A minibinder against a bacterial Hpt protein

A histidine, exposed on a helix, is the landmark of this site on a bacterial Hpt protein, a family that relays phosphoryl groups in signalling. The binding effects described here were predictions from modelled interfaces, and neither structures nor outcomes were measured.

Target: MSDPIKVVIDEDLEDIVPGYLENRRKDIQDLEKSLLDDDFETASILGHRMKGSGAGYGFDQITEIGRDIEIAAKNSNKEGIAVGVTQLKDYLERVEIRYE

Starting binder, 93 residues: MDERLLRLTRDDVYRELLSFIGDERLARDMVDIIEEAFRKRYGDEGDPALMYSFIPLAARMVKRYKRRHGGELGNISYEEAKRAFEEVVRRYQ

Structure prediction before any mutation:
Amino acid sequence: MSDPIKVVIDEDLEDIVPGYLENRRKDIQDLEKSLLDDDFETASILGHRMKGSGAGYGFDQITEIGRDIEIAAKNSNKEGIAVGVTQLKDYLERVEIRYE
Amino acid sequence: MDERLLRLTRDDVYRELLSFIGDERLARDMVDIIEEAFRKRYGDEGDPALMYSFIPLAARMVKRYKRRHGGELGNISYEEAKRAFEEVVRRYQ
Repeated sequence: MSDPIKVVIDEDLEDIVPGYLENRRKDIQDLEKSLLDDDFETASILGHRMKGSGAGYGFDQITEIGRDIEIAAKNSNKEGIAVGVTQLKDYLERVEIRYE
Repeated sequence: MDERLLRLTRDDVYRELLSFIGDERLARDMVDIIEEAFRKRYGDEGDPALMYSFIPLAARMVKRYKRRHGGELGNISYEEAKRAFEEVVRRYQ
């Protein structure tokens, strides 16, 4: 059983954080499809979105994973994208949020 | 600056803003207000991805405004929204 990743987030964001995370779960599905289709453009756009959004919502690791996926996609590096997807799945399964 | 990526980012920001603002006119105004704030902070060579970082500030602005105005946004003008947003930016920078 994996250890939880504890994240403290501004309580003023409580209303939008669950939806933000659900959208990242949908992004995983789209990234997996992009890998099957060799669709590096879609992967790059999804990486860009994660890179830009994560830290502002309180998820620095989503920003880092998004950056890695965007770079990998721009280099047509299918393995790099797949690593990023695995990291994102693991993070979303382990993250536990406390609002303050 | 990558103009295609900027356009895609603006579209994404609009859709996310609309999800909690609920009003298309205000969401469109807020995209412009956010882009202005983004350009002021990061210049014309800034990475468009950084516009996403302003969405949580917009959420805080909406929450604060509703608290002060009976739980509603009402028919807030562009200039009033811009002032309210800039207050939040100053508070949280």

Binder helix 1 lay along the target's Glu41, Ile45, His48 and Arg49. Binder helix 3 ran from that histidine past the target's Gly52 and Tyr57 to its hydrophobic Leu13 and Ile16, which were bordered by aspartates. The starting design was the first running best.

(1) Binder Tyr52 to Phe, in helix 3, was predicted to diminish binding. Tyrosine had packed against the target's His48, Arg49, Gly52 and Ser53, whereas phenylalanine kept only Arg49 and Ser53. The hydroxyl probably helped seat the ring on this polar surface.

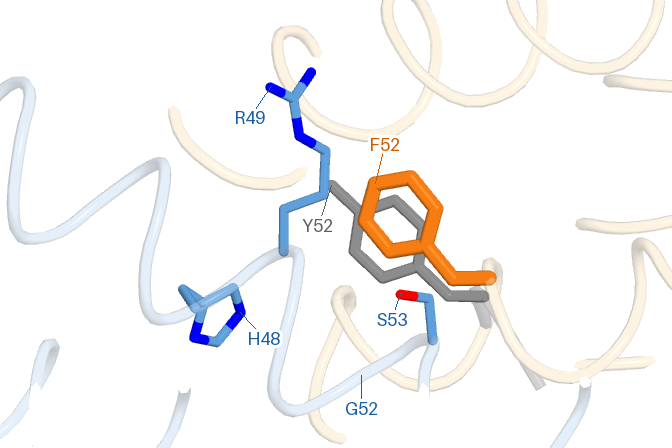
Binder Tyr52 to Phe beside target His48, Arg49, Gly52 and Ser53, with the old side chain gray, the new one orange and target residues blue. Here and below, any dashes link polar atoms that lie close in one sampled model; only those that persist from model to model count as bonds in the text.

(2) Binder Arg4 to Tyr with Tyr92 to Arg left predicted binding about the same. Helix 1 lost its salt bridge to target Glu41, while Arg92 in helix 4 gained one to target Asp10. The two may have cancelled, and neither was kept.

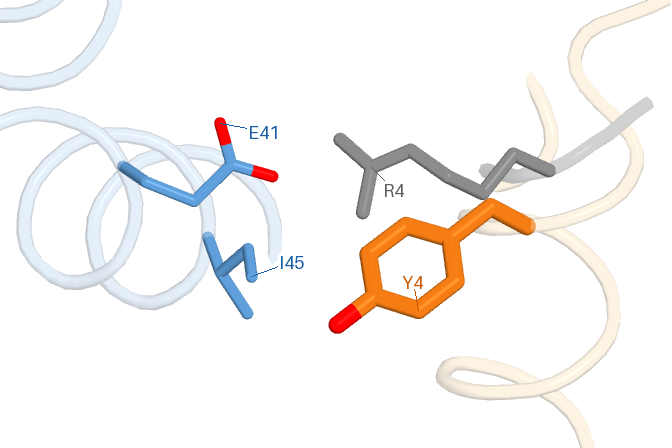
Binder Arg4 to Tyr near target Glu41 and Ile45.

(3) Predicted binding fell with binder Pro56 to Ala and Lys63 to Leu, both in helix 3. The proline ring had rested on target Leu13, Gly56 and Tyr57, but alanine reached only Leu13. Leucine, being uncharged, gave up the salt bridge to target Asp15. Either loss could have been responsible.

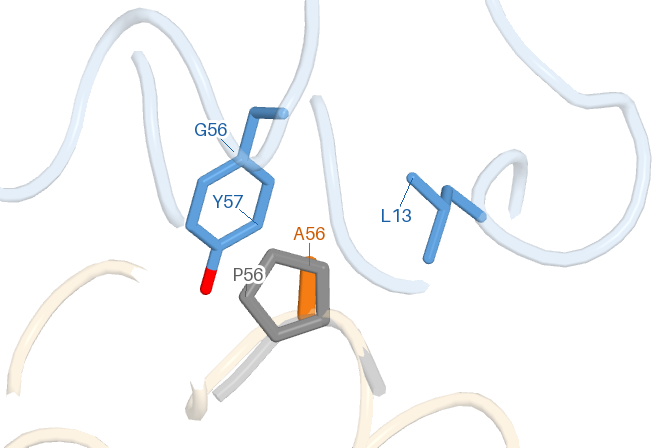
Binder Pro56 to Ala against target Leu13, Gly56 and Tyr57.

(4) Binder Asp12 to Gly, in helix 1, was predicted to diminish binding. The salt bridge to target Arg49 disappeared, and a new one between binder Glu16 and target Arg24 apparently did not compensate. Glycine may also have loosened the helix.

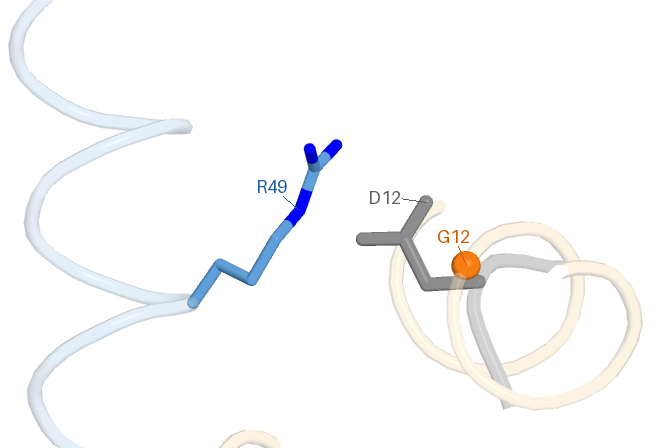
Binder Asp12 to Gly opposite target Arg49.

(5) Binder Glu16 to Leu and Pro56 to Val were together predicted to diminish binding sharply. Position 16, in helix 1, lost its hydrogen bond to target Tyr57, and valine no longer packed on target Gly56. The binder shifted, shedding contacts with target His48 and Lys51. Perhaps the branched valine fitted poorly, though neither substitution was isolated.

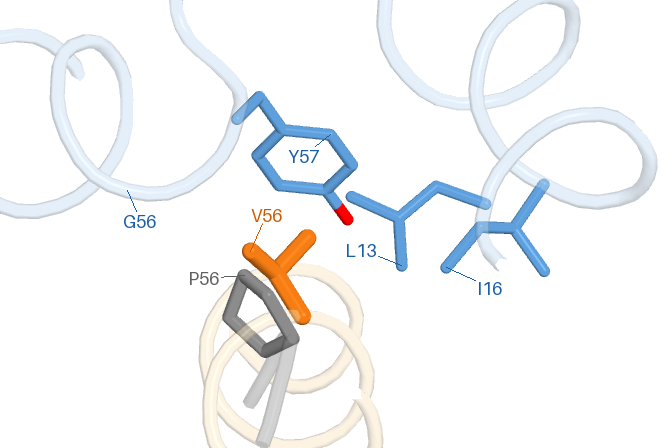
Binder Pro56 to Val among target Leu13, Ile16, Gly56 and Tyr57.

(6) Combining binder Glu16 to Gln with Asp47 to Tyr lowered predicted binding. Glutamine preserved the hydrogen bond to target Tyr57, but the loop residue 47 traded a salt bridge with target Lys51 for a glancing contact with His48. That trade seemed the likelier cost.

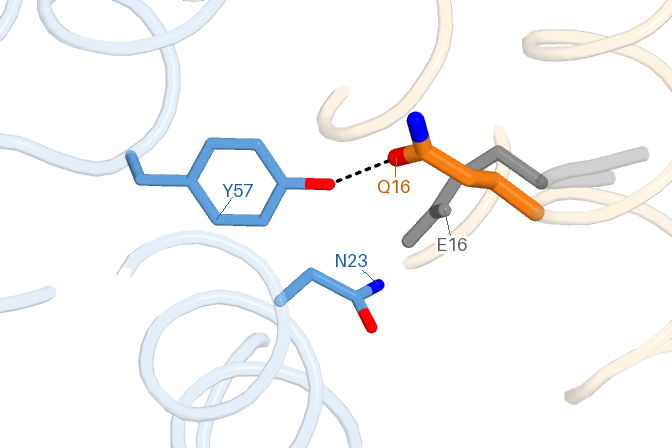
Binder Glu16 to Gln near target Asn23 and Tyr57.

(7) Binder Gly71 to Pro was predicted to boost binding, and this candidate became the running best. Neither residue made a steady target contact from this loop, although a backbone hydrogen bond appeared between binder Ser53 and target Gly52. Proline may have stiffened the loop following helix 3, an indirect effect that the contacts could not establish.

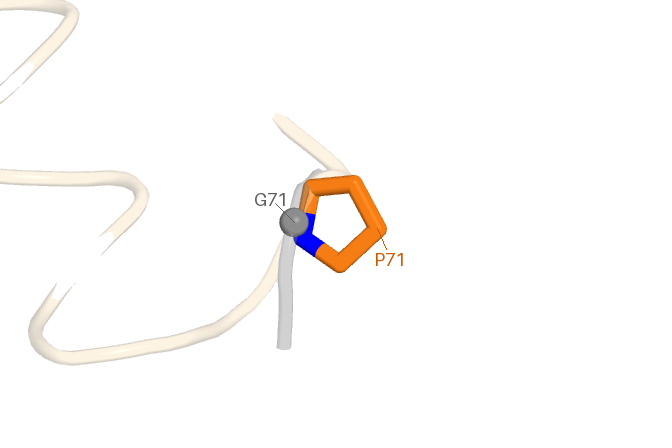
Binder Gly71 to Pro, with no target residue close enough to draw.

(8) With binder Gly46 to Pro and Ala49 to Ser, predicted binding declined. Loop position 46 stayed clear of the target, and serine packed on target His48 as alanine had. The recently gained backbone bond to target Gly52 was lost, suggesting a disturbance at the start of helix 3.

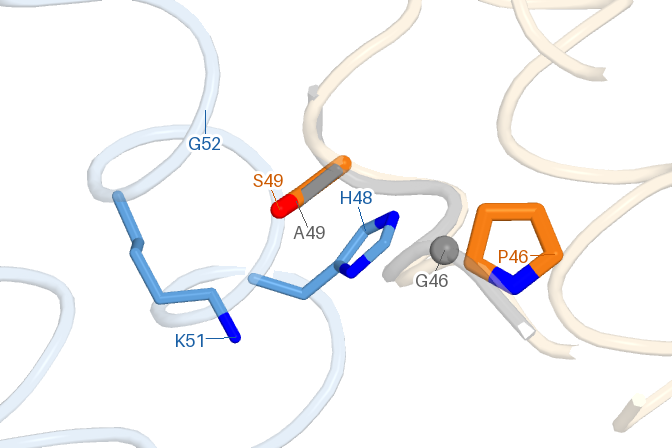
Binder Ala49 to Ser and Gly46 to Pro near target His48, Lys51 and Gly52.

(9) Binder Tyr52 to Gln with Arg60 to His was predicted to diminish binding greatly. Glutamine hydrogen-bonded to the backbone of target Arg49 but kept only Ser53 of the ring's packing partners. In helix 3, His60 hydrogen-bonded to target Asp12, giving up the salt bridge to Asp10. Two hydrogen bonds seemed poor payment for broad packing and a charge pair.

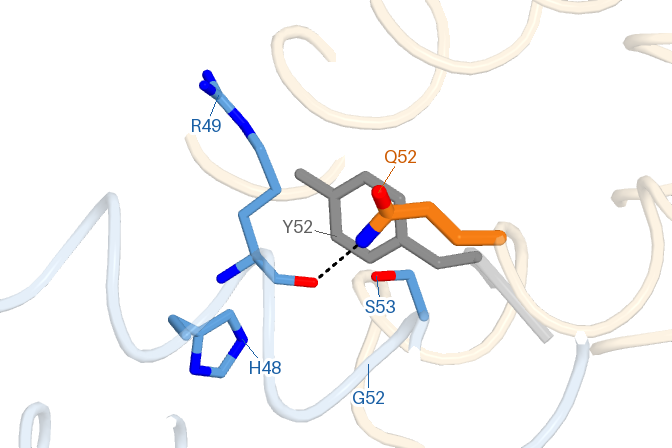
Binder Tyr52 to Gln beside target His48, Arg49, Gly52 and Ser53.

(10) Binder Asp12 to Asn and Tyr52 to Gly brought a large drop in predicted binding. Asparagine reduced the salt bridge with target Arg49 to a hydrogen bond, and glycine only grazed the surface the ring had covered. Both positions had been sensitive alone, so both probably contributed.

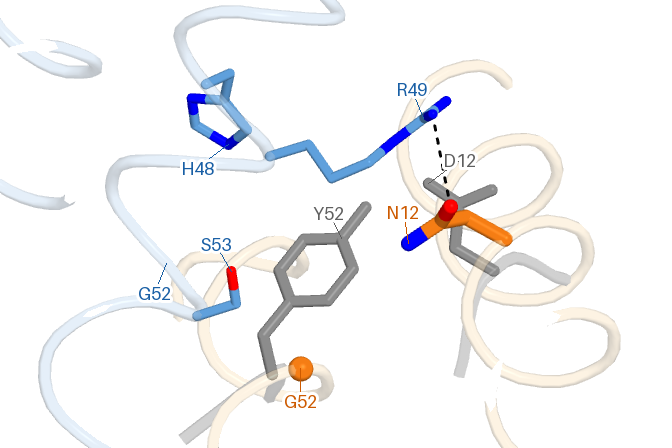
Binder Tyr52 to Gly and Asp12 to Asn facing target His48, Arg49, Gly52 and Ser53.

(11) Binder Tyr52 to Arg with Ser53 to Ala was predicted to diminish binding. Arginine retained much of the packing and hydrogen-bonded to target His48, but placed a positive charge beside target Arg49. Since alanine kept the backbone bond to target Gly52, repulsion was a plausible explanation.

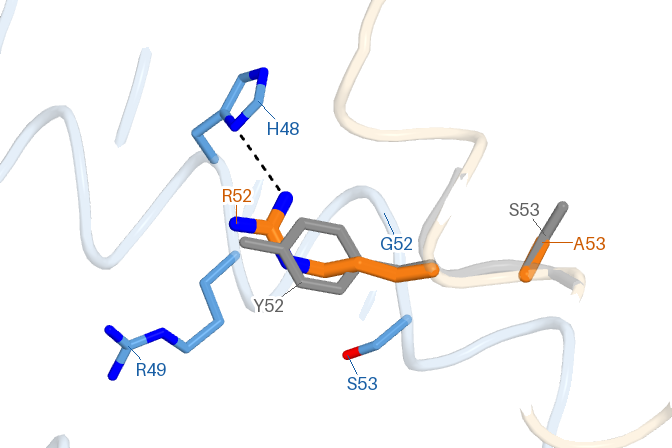
Binder Tyr52 to Arg and Ser53 to Ala at target His48, Arg49, Gly52 and Ser53.

(12) Binder Leu5 to Glu, in helix 1, weakened predicted binding. Packing on target His48 became a hydrogen bond, while binder Thr9 and Tyr52 lost their contacts with that histidine and binder Leu8 left target Ile45. The leucine's nonpolar contact appeared to steady its neighbours.

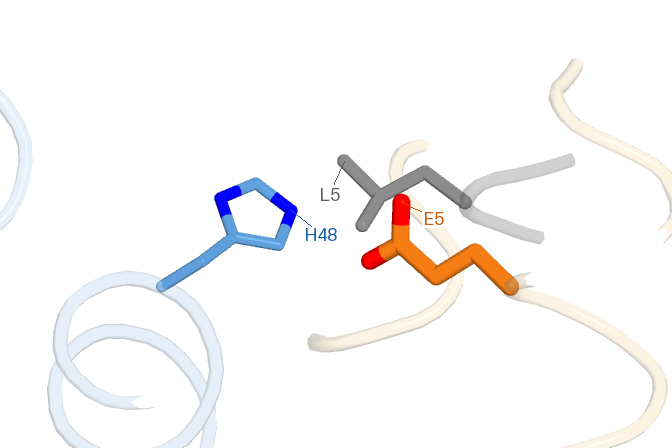
Binder Leu5 to Glu against target His48.

(13) Binder Pro48 to Asn and Pro56 to Ile, both in helix 3, were predicted to diminish binding severely. Position 48 remained marginal to the interface, while isoleucine lost target Leu13. The pose moved, breaking helix 1 contacts with target Glu41, Ile45 and His48. Crowding at position 56 or altered helix geometry could each have been the cause.

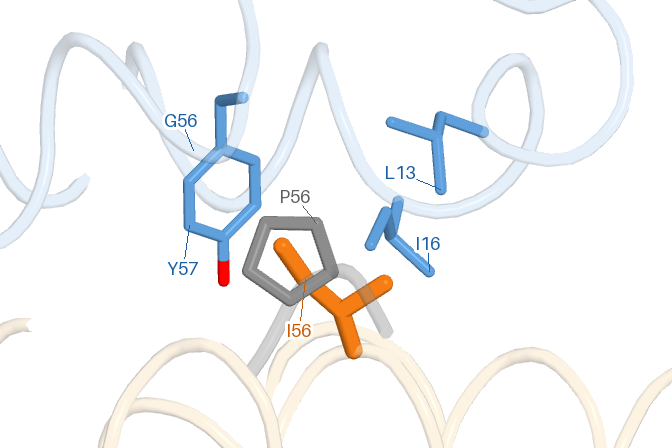
Binder Pro56 to Ile among target Leu13, Ile16, Gly56 and Tyr57.

(14) Binder Glu16 to Val with Ser53 to Arg was predicted to boost binding, and both joined Pro71 in the running best. Glu16, by then hydrogen-bonded to target Asn23, gave way to a valine that merely brushed Ile16, Tyr20 and Asn23. Arg53 made no steady contact, losing the bond to target Gly52. The gain probably came from a shifted pose, in which binder Arg4 added target Thr42 and Ile45, and binder Leu8 made a backbone hydrogen bond to target Arg49. Neither substitution could be credited alone.

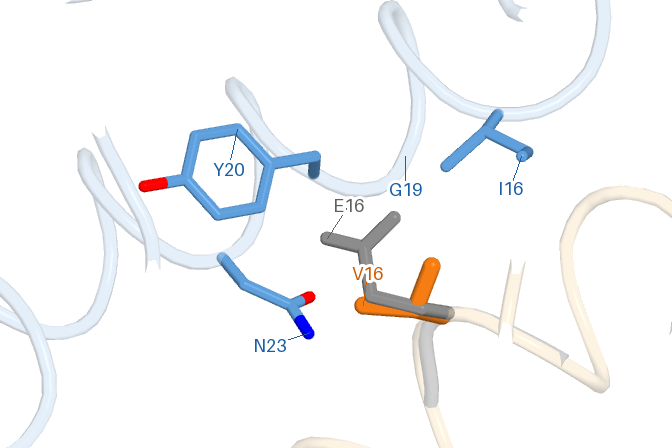
Binder Glu16 to Val near target Ile16, Gly19, Tyr20 and Asn23, with the old binder laid onto the new pose.

(15) Predicted binding fell steeply with binder Lys63 to Ala. The salt bridge to target Asp15 vanished and the binder adopted a different pose, suggesting that this charge pair anchored the far end of helix 3.

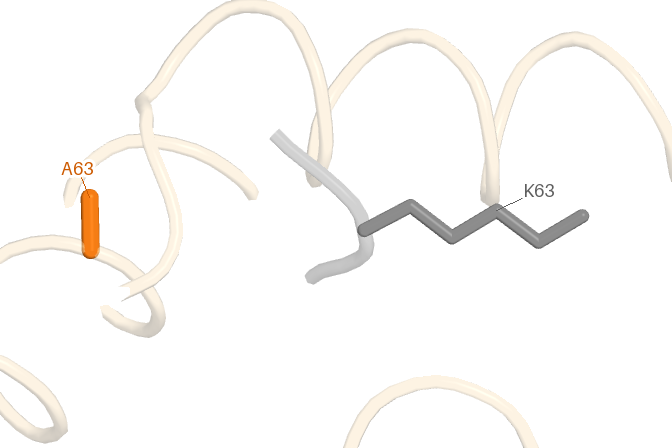
Binder Lys63 to Ala, with the old binder laid onto the new pose and no target residue close enough to draw.

(16) Binder Leu8 to Glu, in helix 1, made no appreciable difference to predicted binding and was not kept. Glutamate preserved the packing on target Ile45, presumably through its methylenes, and the backbone bond to Arg49. Binder Asp12 lost its salt bridge to target Arg49, perhaps offset by a new one from binder Arg60 to target Asp10.

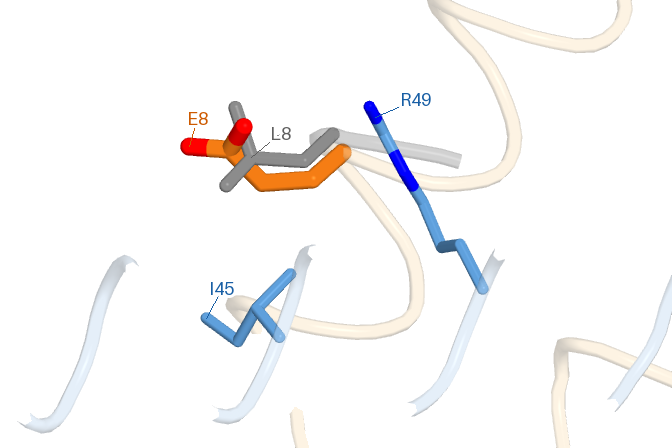
Binder Leu8 to Glu beside target Ile45 and Arg49.

(17) Binder Asp12 to Ser was predicted to diminish binding heavily. In the running best, the aspartate hydrogen-bonded to target Asn23 and bridged Arg24 and Arg49, despite lying near target Asp27. Serine, short and neutral, scarcely reached Arg49, and the binder shifted, losing helix 1 packing on target Ile45.

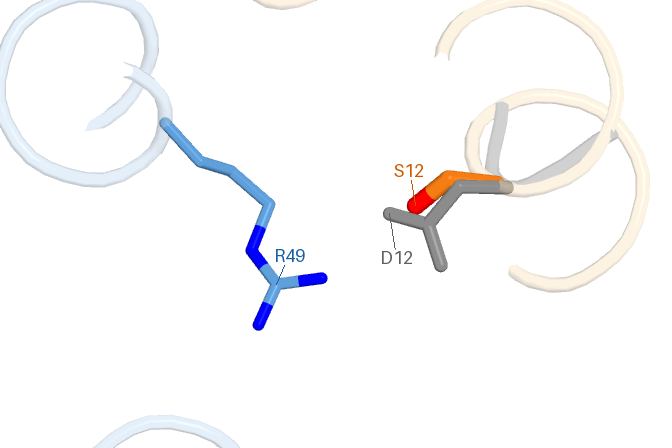
Binder Asp12 to Ser opposite target Arg49, with the old binder laid onto the new pose.

The best design overall was candidate 14, carrying Gly71 to Pro, Glu16 to Val and Ser53 to Arg. Its interface was modelled with confidence, and it was predicted to bind far better than the start.

Final binder: MDERLLRLTRDDVYRVLLSFIGDERLARDMVDIIEEAFRKRYGDEGDPALMYRFIPLAARMVKRYKRRHGPELGNISYEEAKRAFEEVVRRYQ

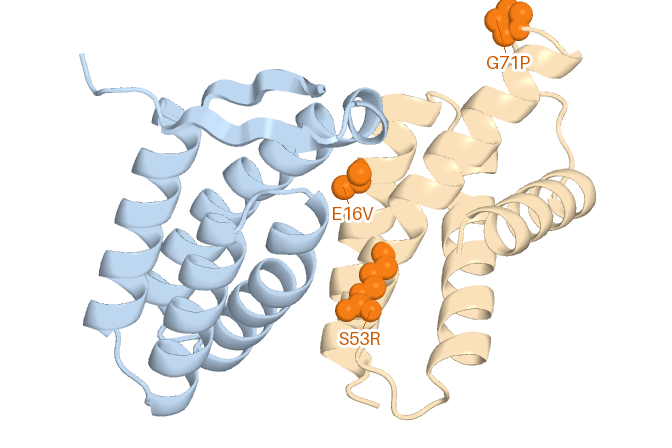
The final complex, with the target pale blue, the binder pale orange and side chains that differ from the start as orange spheres.

For this target, the predictions favored complementary charges on both contact helices: binder Asp12 between target Arg24 and Arg49, and binder Lys63 opposite target Asp15. Binder Arg4 and Arg60 paired with target Glu41 and Asp12, though neither was tested alone. Between these charges, the models preferred shape-matched packing from the binder, with Leu5 on target His48, Tyr52 across target Arg49 and Ser53, and Pro56 on target Leu13, Ile16 and Tyr57, although that proline was only ever replaced alongside another substitution. Binder position 8 tolerated leucine or glutamate, and the favorable substitutions themselves made little direct contact. The predictions argued against neutralizing binder positions 12 or 63, replacing the tyrosine at 52, or trading established packing for a lone hydrogen bond.